Target: DUF2236 domain-containing protein from Actinomycetota

Target sequence: MRCTGGTGILDPVTVPDPPFPLAPPSEPDPGLFGPDSITWRIHGDPSMVLGGLRALVFQALHPLAMAAVAKFSNYREDPWGRLFRTAEYIARVTYGTTQEAREAGSRVRAVHARLSGVEAESGIAYQVSDPHLLRWVHCAEVGSFLTAYQRCGGRLTRDEADAYVSEQMVAAELVGLEPATVPATVAELRDYEQRMQPELRVTQEARRALWFILWPPMPLPARPGWATIACVAFGLLPRWARAMYGLPFTLTAHPGTDLAALLTGRSLRAVVGLVPSTIRDSPARKAAFERVGSAPGPR

Starting binder sequence: MSKKEEKKYKEKRFKLLIKALDSLSKSIKFGQTVMILTVLRETGDPKLVKKLIKIFDEQNKQNQKWFDYIIEESKKDIE

A model of the two together, with the target as the first chain:
Amino acid sequence: MRCTGGTGILDPVTVPDPPFPLAPPSEPDPGLFGPDSITWRIHGDPSMVLGGLRALVFQALHPLAMAAVAKFSNYREDPWGRLFRTAEYIARVTYGTTQEAREAGSRVRAVHARLSGVEAESGIAYQVSDPHLLRWVHCAEVGSFLTAYQRCGGRLTRDEADAYVSEQMVAAELVGLEPATVPATVAELRDYEQRMQPELRVTQEARRALWFILWPPMPLPARPGWATIACVAFGLLPRWARAMYGLPFTLTAHPGTDLAALLTGRSLRAVVGLVPSTIRDSPARKAAFERVGSAPGPR
Amino acid sequence: MSKKEEKKYKEKRFKLLIKALDSLSKSIKFGQTVMILTVLRETGDPKLVKKLIKIFDEQNKQNQKWFDYIIEESKKDIE
């Protein structure tokens, strides 16, 4: 299960799901996407760690989204637990059966429906279920997974990249968005990101969240590896987004950082892809392929 | 696939892993150099640059320990 970041940035403490699958199905259910989807290709790729971290930092640029995360997530108290729950949600939606994915979405919708607050710096009220906020979170996530995959050496034709964006409309529906209101192509996704820029602002909480991502509590021997990963993910943000975070991050808003992130991200992906598979594949991914690969044809 | 063919495949992947780790090491150092030069250009503060160099040297030492570990564990897969 190599999924990080995403819709779970607005997913405060949720009730743990039962282990899946509890019993083998009588006929295979490929879930919402299936083994031939671009979604399984991207979400099973080593670049997902970088994409997830990029998504968290990118999502934090919307003041209301960041306020919701700060108020309802326990990311400061249990940042690793939050990351694991987010990765688990994405894995369940990606690799689970249709029922497992829809149940996970239903639980997230139920939690979001009762959460609201006020963003402290602007005084603007928000509801976590607001389609405007959910759309930003969704699009920042999809764009980040796509960008990380492509920049780190993953190959997609134009049609395949568009198919990924279109496939992810199903994930938007799970969190309560009307599919017609989210981008269906890469071009629409990039246009949406541009249109949202006037709403983006780095609050004190967003700066605090960024530092938490870059320098979380962890054992000293793990810090150089994590620092490399986190810095690459930050470098995959657009230059304007890196600049918004202020000093010292404005120093990264130039082409040299783009190239460094590209080269390091490609090398990281290559290393992870070359280590023996027993230490790289997630249990959810393995189970999904076993479920569909050993199944008889439809009745 | 024969055991001989499987071992040859694993040895080829191990050689590629060594090359990928070398590329990773070089790309990290390139990014460090970019950051050092950027800080020098934007701040003009040689004391800050010297501090960054020390931090990056320590990062590189720890990274090499992890690369060595990955190499040693990956050798076991061939055997």

Nothing here was measured in a lab: every structure and every outcome is a computed prediction.

## Mutant 1: E42→K

E42, in the binder's first helix, rests against target L251. Does E42→K strengthen the binder's hold on the target?

Prediction: Yes, binding is expected to strengthen, and this mutant becomes the incumbent. K42 rests against the same leucine. The charge is reversed and lysine offers a longer hydrocarbon stem, but with no new partner in sight, the contacts leave the gain unexplained.

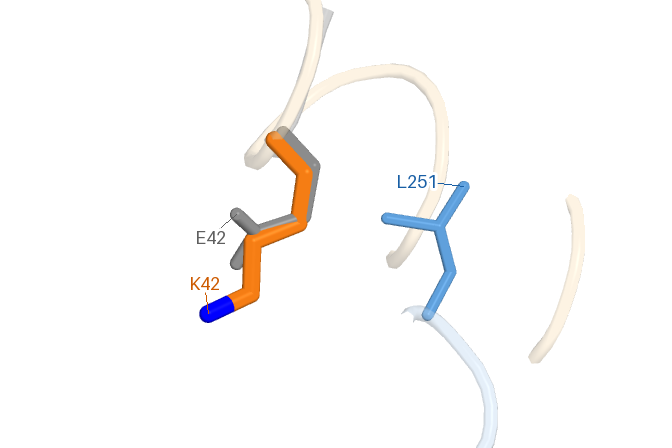
E42→K beside target L251, with the old side chain in gray, the new one in orange and target residues in blue. Here and below, any dashes link polar atoms that lie close in one sampled model; the text follows the consensus of the predictions, so the two can differ.

## Mutant 2: L16→I + L17→F

In the binder's first helix, L16 touches target L274, and L17 touches both V271 and L274. With L16→I + L17→F, would the binder hold on more firmly?

Prediction: No, far less firmly, and the incumbent stays. No reliable bound arrangement emerges. Both replacements are hydrophobic, so shape is the likely trouble: isoleucine branches close to the backbone, and phenylalanine brings a rigid ring. Either could be responsible.

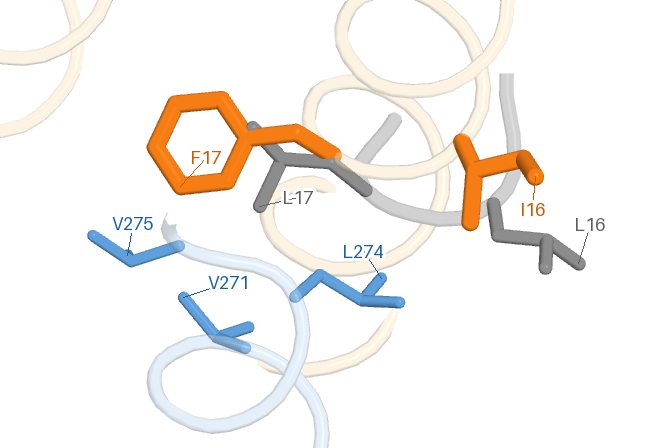
L16→I + L17→F near target V271, L274 and V275.

## Mutant 3: K42→M

The binder's K42 lies against target L251. How does K42→M compare with the incumbent?

Prediction: It probably underperforms, so K42 is kept. Methionine still meets L251 and might seem the more natural partner for a leucine. Since lysine beats both a neutral and an acidic residue here, its positive charge may help, though the contacts do not show how.

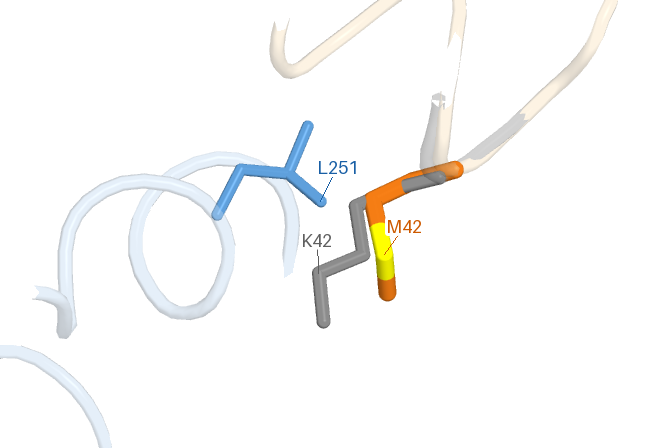
K42→M next to target L251.

## Mutant 4: Q59→N

Q59, in the binder's second helix, leans on target P224 and hydrogen bonds to that proline's backbone and to T228. Does Q59→N tighten binding?

Prediction: No, modelled binding stays roughly where it was, and Q59 remains. Asparagine, one carbon shorter, still touches P224 but gives up the hydrogen bonds. They may be worth little on balance, as often happens when water can satisfy the same polar groups.

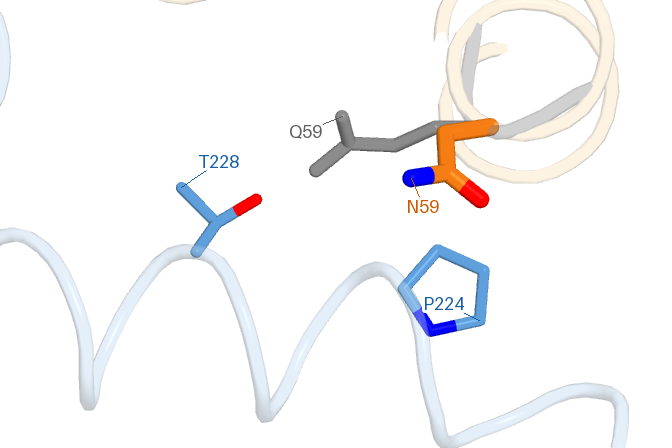
Q59→N with target P224 and T228.

## Mutant 5: L16→F + L21→G + I28→A

Along the binder's first helix, L16 meets target L274, L21 meets V271 and I28 meets T228. Would L16→F + L21→G + I28→A give a firmer grip?

Prediction: No, the computed grip is far weaker, and the incumbent stands. The mutant cannot be placed on the target with confidence. Glycine and alanine strip away hydrophobic surface, glycine also tends to loosen a helix, and phenylalanine may crowd L274. Their separate effects are unknown.

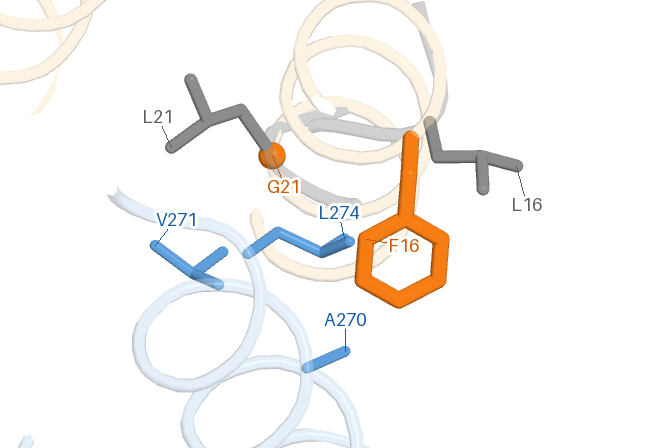
L16→F + L21→G near target A270, V271 and L274, with the mutant overlaid on the earlier design's pose.

## Mutant 6: L17→Y

The binder's L17 sits against target V271 and L274. How does L17→Y fare against the incumbent?

Prediction: It probably falls far short, so L17 stays. This lone mutation is enough to leave the binding position uncertain. The aliphatic patch seems to suit leucine better than a large, flat ring. Tyrosine's hydroxyl may add a penalty, but it cannot account for mutant 2, where ring bulk is a possible shared cause.

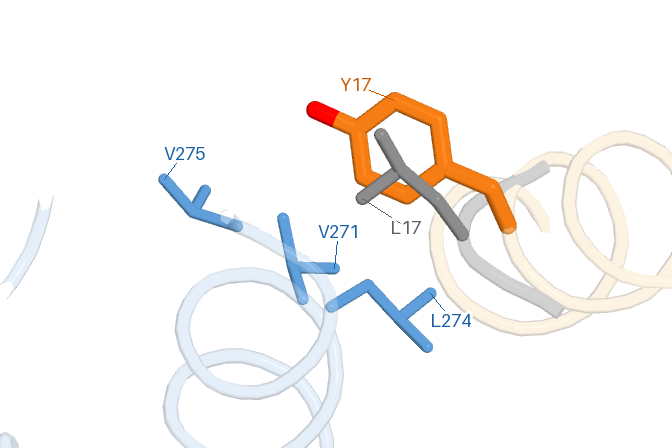
L17→Y beside target V271, L274 and V275.

## Mutant 7: S23→Q + T38→Y + Q62→K

In the binder's first helix, S23 grazes target S267, while T38 touches L251 and hydrogen bonds to H254. In the second, Q62 lies on P221 and P224. Does S23→Q + T38→Y + Q62→K strengthen binding?

Prediction: No, binding is predicted to be much weaker, and none of these mutations is kept. Q23 still only grazes S267. Y38 presses on L251 and H254 without the hydrogen bond, and K62 retains P224 but loses P221.

Unchanged binder residues suffer too: L24 loses V271, K42 loses L251, and Q59 loses its hydrogen bond to T228. The bulky tyrosine might be levering the binder out of position, although the other mutations could contribute.

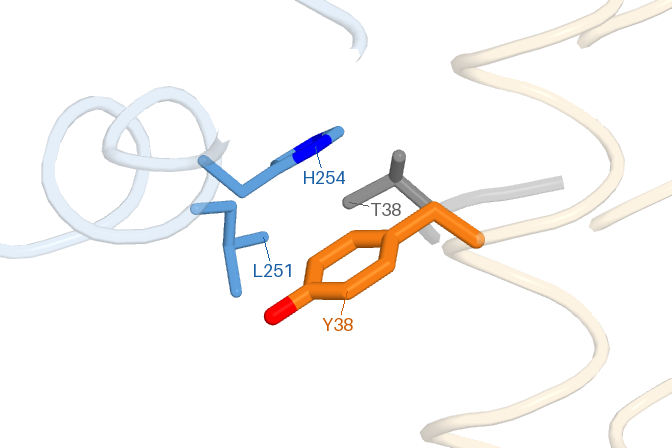
T38→Y with target L251 and H254.

## Mutant 8: Q59→W + N63→V

In the binder's second helix, Q59 touches target P224 and hydrogen bonds to its backbone and to T228. N63 only brushes P224, G225 and T228. With Q59→W + N63→V, would the binder hold on more firmly?

Prediction: Yes, more firmly, making this the new incumbent. W59 preserves the hydrogen bonding and spreads across P224, A227 and T228, while V63 has no consistent contact with the target.

Tryptophan plausibly suits this stretch of small residues by covering it with a broad ring that still carries a hydrogen bond donor. Together with mutant 4, this suggests that coverage matters more here than polar contacts alone, though valine may share the credit.

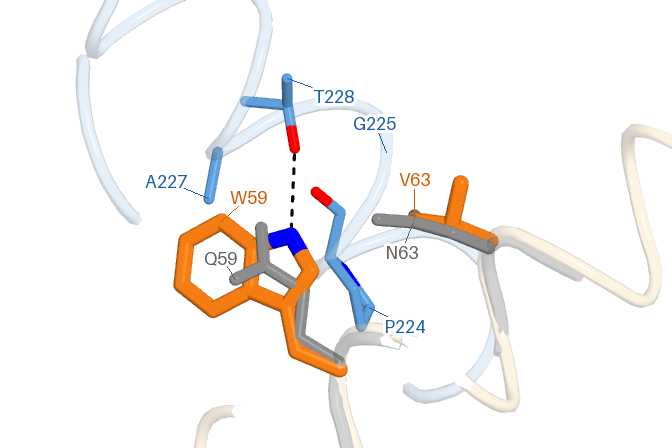
Q59→W + N63→V near target P224, G225, A227 and T228.

## Mutant 9: Q62→K + W66→I

Further along the binder's second helix, Q62 touches target P224, and W66 now lies over A222 and G225. How does Q62→K + W66→I measure up to the incumbent?

Prediction: It probably does worse, and both mutations are dropped. K62 still reaches P224, but I66 only skims P221 and G225. Lost coverage at 66 is one possible cause. Another is lysine at 62, which also appears in mutant 7, and this pairing cannot distinguish them.

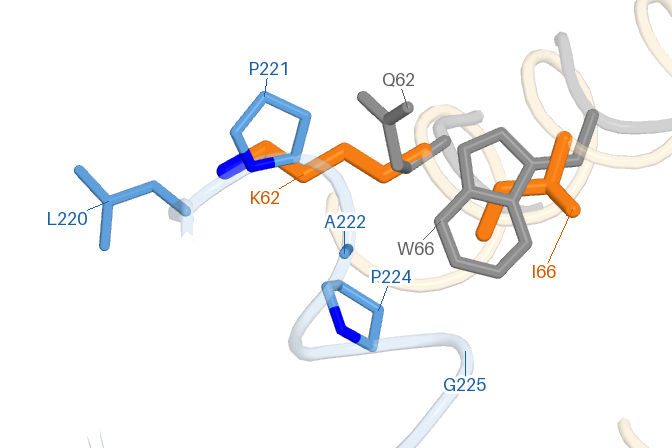
Q62→K + W66→I near target L220, P221, A222, P224 and G225.

## Mutant 10: A20→M + S74→A

A20, in the binder's first helix, nestles against target A270 and V271. S74, in the second, makes only glancing contact with P276. Does A20→M + S74→A improve the hold?

Prediction: No, the expected hold is far weaker, and the incumbent is unchanged. No dependable complex forms in the prediction. An alanine in contact with another helix implies a close approach, so methionine may have too little room. That seems likelier than harm from the small change at 74, but neither is tested alone.

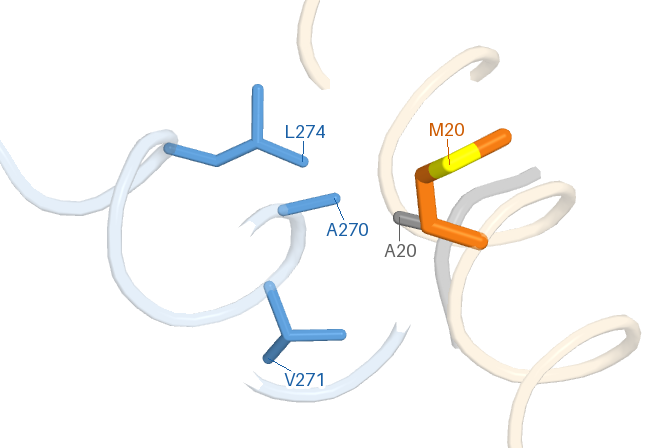
A20→M beside target A270, V271 and L274.

## Mutant 11: L17→W + F30→W

On the binder's first helix, L17 contacts target V271 and L274, and F30 covers L259, A260 and L263. Would L17→W + F30→W make the binder cling more tightly?

Prediction: No, much less tightly, so both original residues remain. The mutant finds no convincing place on the target. Phenylalanine, tyrosine and tryptophan at 17 have now each accompanied a large loss, consistent with a site that cannot accommodate a ring. Whether position 30 could accept tryptophan remains open.

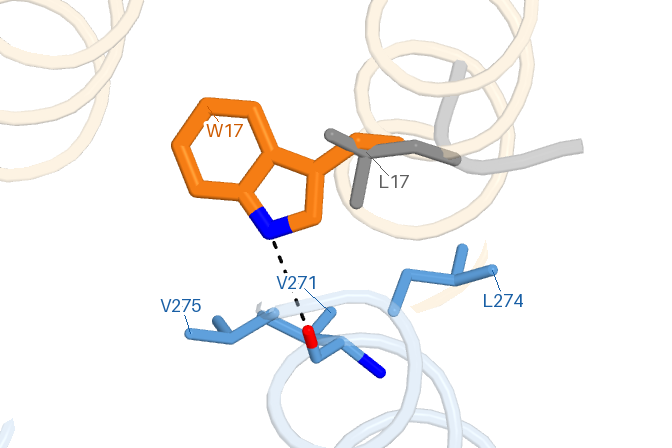
L17→W near target V271, L274 and V275.

## Mutant 12: L21→K + S23→N + L24→K

In the binder's first helix, L21 touches target V271, S23 brushes S267, and L24 sits among S267, L268 and V271. How does L21→K + S23→N + L24→K compare with the incumbent?

Prediction: It probably performs far worse and is set aside. Its position on the target is too uncertain to assign contacts. The likely problem is placing charged lysines against a largely hydrophobic surface, where they would have to shed water with no acidic partner to compensate. A contribution from N23 cannot be excluded.

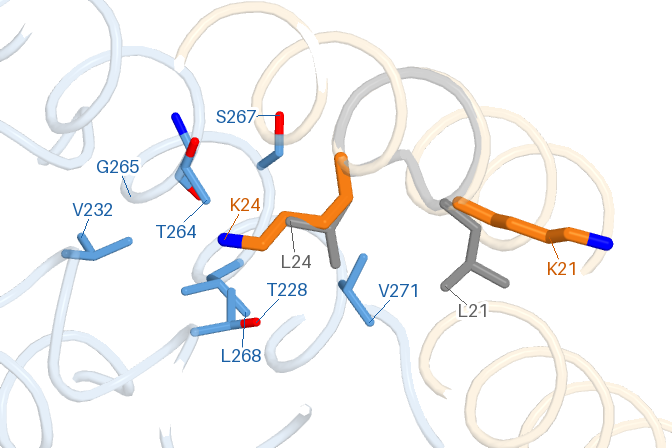
L21→K + L24→K near target T228, V232, T264, G265, S267, L268 and V271, with the mutant overlaid on the earlier design's pose.

## Mutant 13: M35→F + T38→S + W66→L

In the binder's first helix, M35 makes no lasting contact with the target, while T38 touches L251 and hydrogen bonds to H254. In the second, W66 covers A222 and G225. Does M35→F + T38→S + W66→L strengthen binding?

Prediction: Yes, modelled binding is stronger, and this mutant takes over as the incumbent. F35 settles against L251 and T252. S38 keeps the hydrogen bond to H254 and forms one to the backbone of L251, while L66 merely grazes G225.

Phenylalanine may supply missing hydrophobic contact as the smaller serine allows a closer approach, though no mutation is isolated. Evidently the binder can spare W66 in this combination, so lost coverage is not a certain explanation for mutant 9.

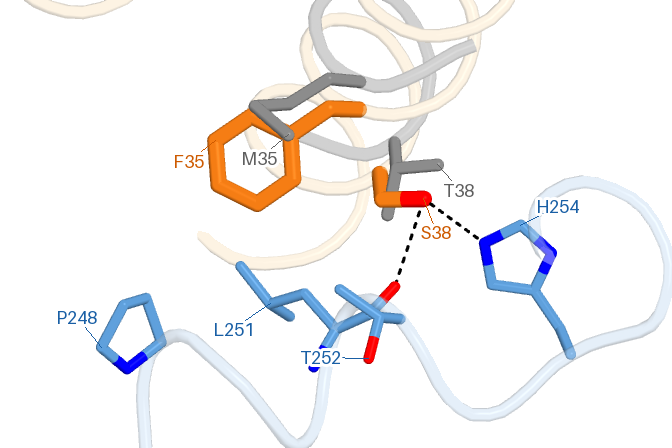
M35→F + T38→S near target P248, L251, T252 and H254.

## Mutant 14: A20→V + V39→N + Q62→L

In the binder's first helix, A20 fits against target A270 and V271, and V39 lightly touches L251. In the second, Q62 rests on P224. With A20→V + V39→N + Q62→L, would the binder hold on more firmly?

Prediction: No, far less firmly, and the incumbent is retained. No trustworthy bound structure results. As in mutant 10, a larger residue at 20 accompanies a severe loss, hinting that even valine is too big. The changes at 39 and 62 could also be responsible.

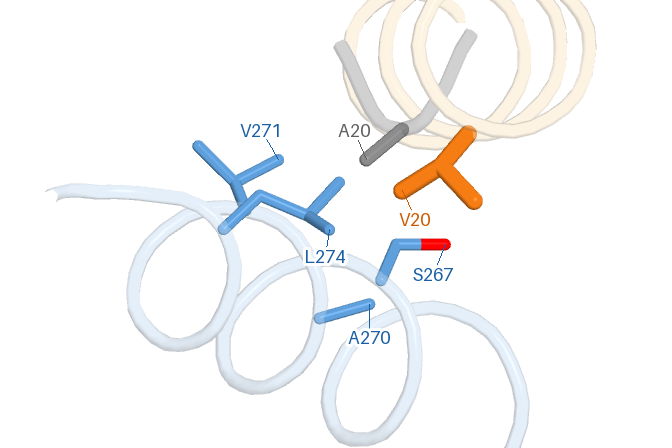
A20→V beside target S267, A270, V271 and L274.

## What the target wants

The best design overall is mutant 13, which carries M35→F + T38→S + E42→K + Q59→W + N63→V + W66→L relative to the start. It is predicted to bind far better than the starting binder, with a confidently modelled interface.

Final binder sequence: MSKKEEKKYKEKRFKLLIKALDSLSKSIKFGQTVFILSVLRKTGDPKLVKKLIKIFDEWNKQVQKLFDYIIEESKKDIE

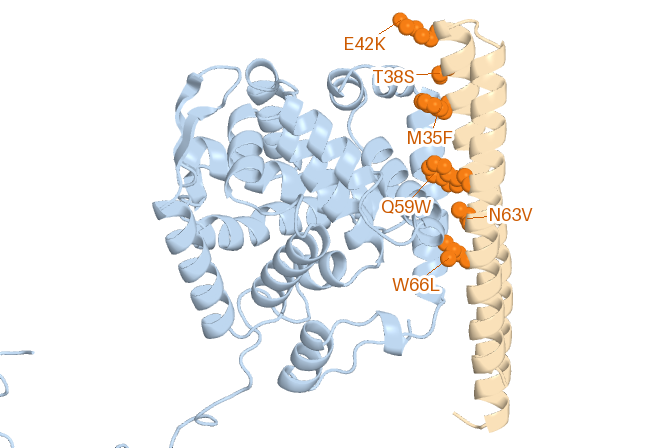
The final complex, with the target in pale blue, the binder in pale orange and side chains that differ from the start as orange spheres.

The predictions favor keeping the binder's first helix closely fitted to the target's helical surface from L259 to L274. That means leucines at binder positions 16, 17, 21 and 24, a small alanine at 20, and F30 over target L259, A260 and L263. Binder I28 adds contact with target T228, while R13 and S27 hydrogen bond to the backbone of target G273 and to T264, respectively. Rings at 17, extra bulk at 20, and glycine or charge in place of these leucines are best avoided, although only L17→Y is tested alone.

The predicted gains lie on either side of this stretch's end, around target L251 and P224. Near L251, T252 and H254, the favored binder has an aromatic F35, a small hydrogen bonding residue at 38 in preference to tyrosine, and lysine at 42 over glutamate or methionine. Across target P224, A227 and T228, the predictions favor a broad ring that can also hydrogen bond, as binder W59 does. Binder Q62 and V63 join it against P224 in the final complex, and D77 rests on target P276. Position 66 can do without a large ring in this setting, whereas every mutant that replaces Q62 is predicted to bind more weakly, always alongside other mutations.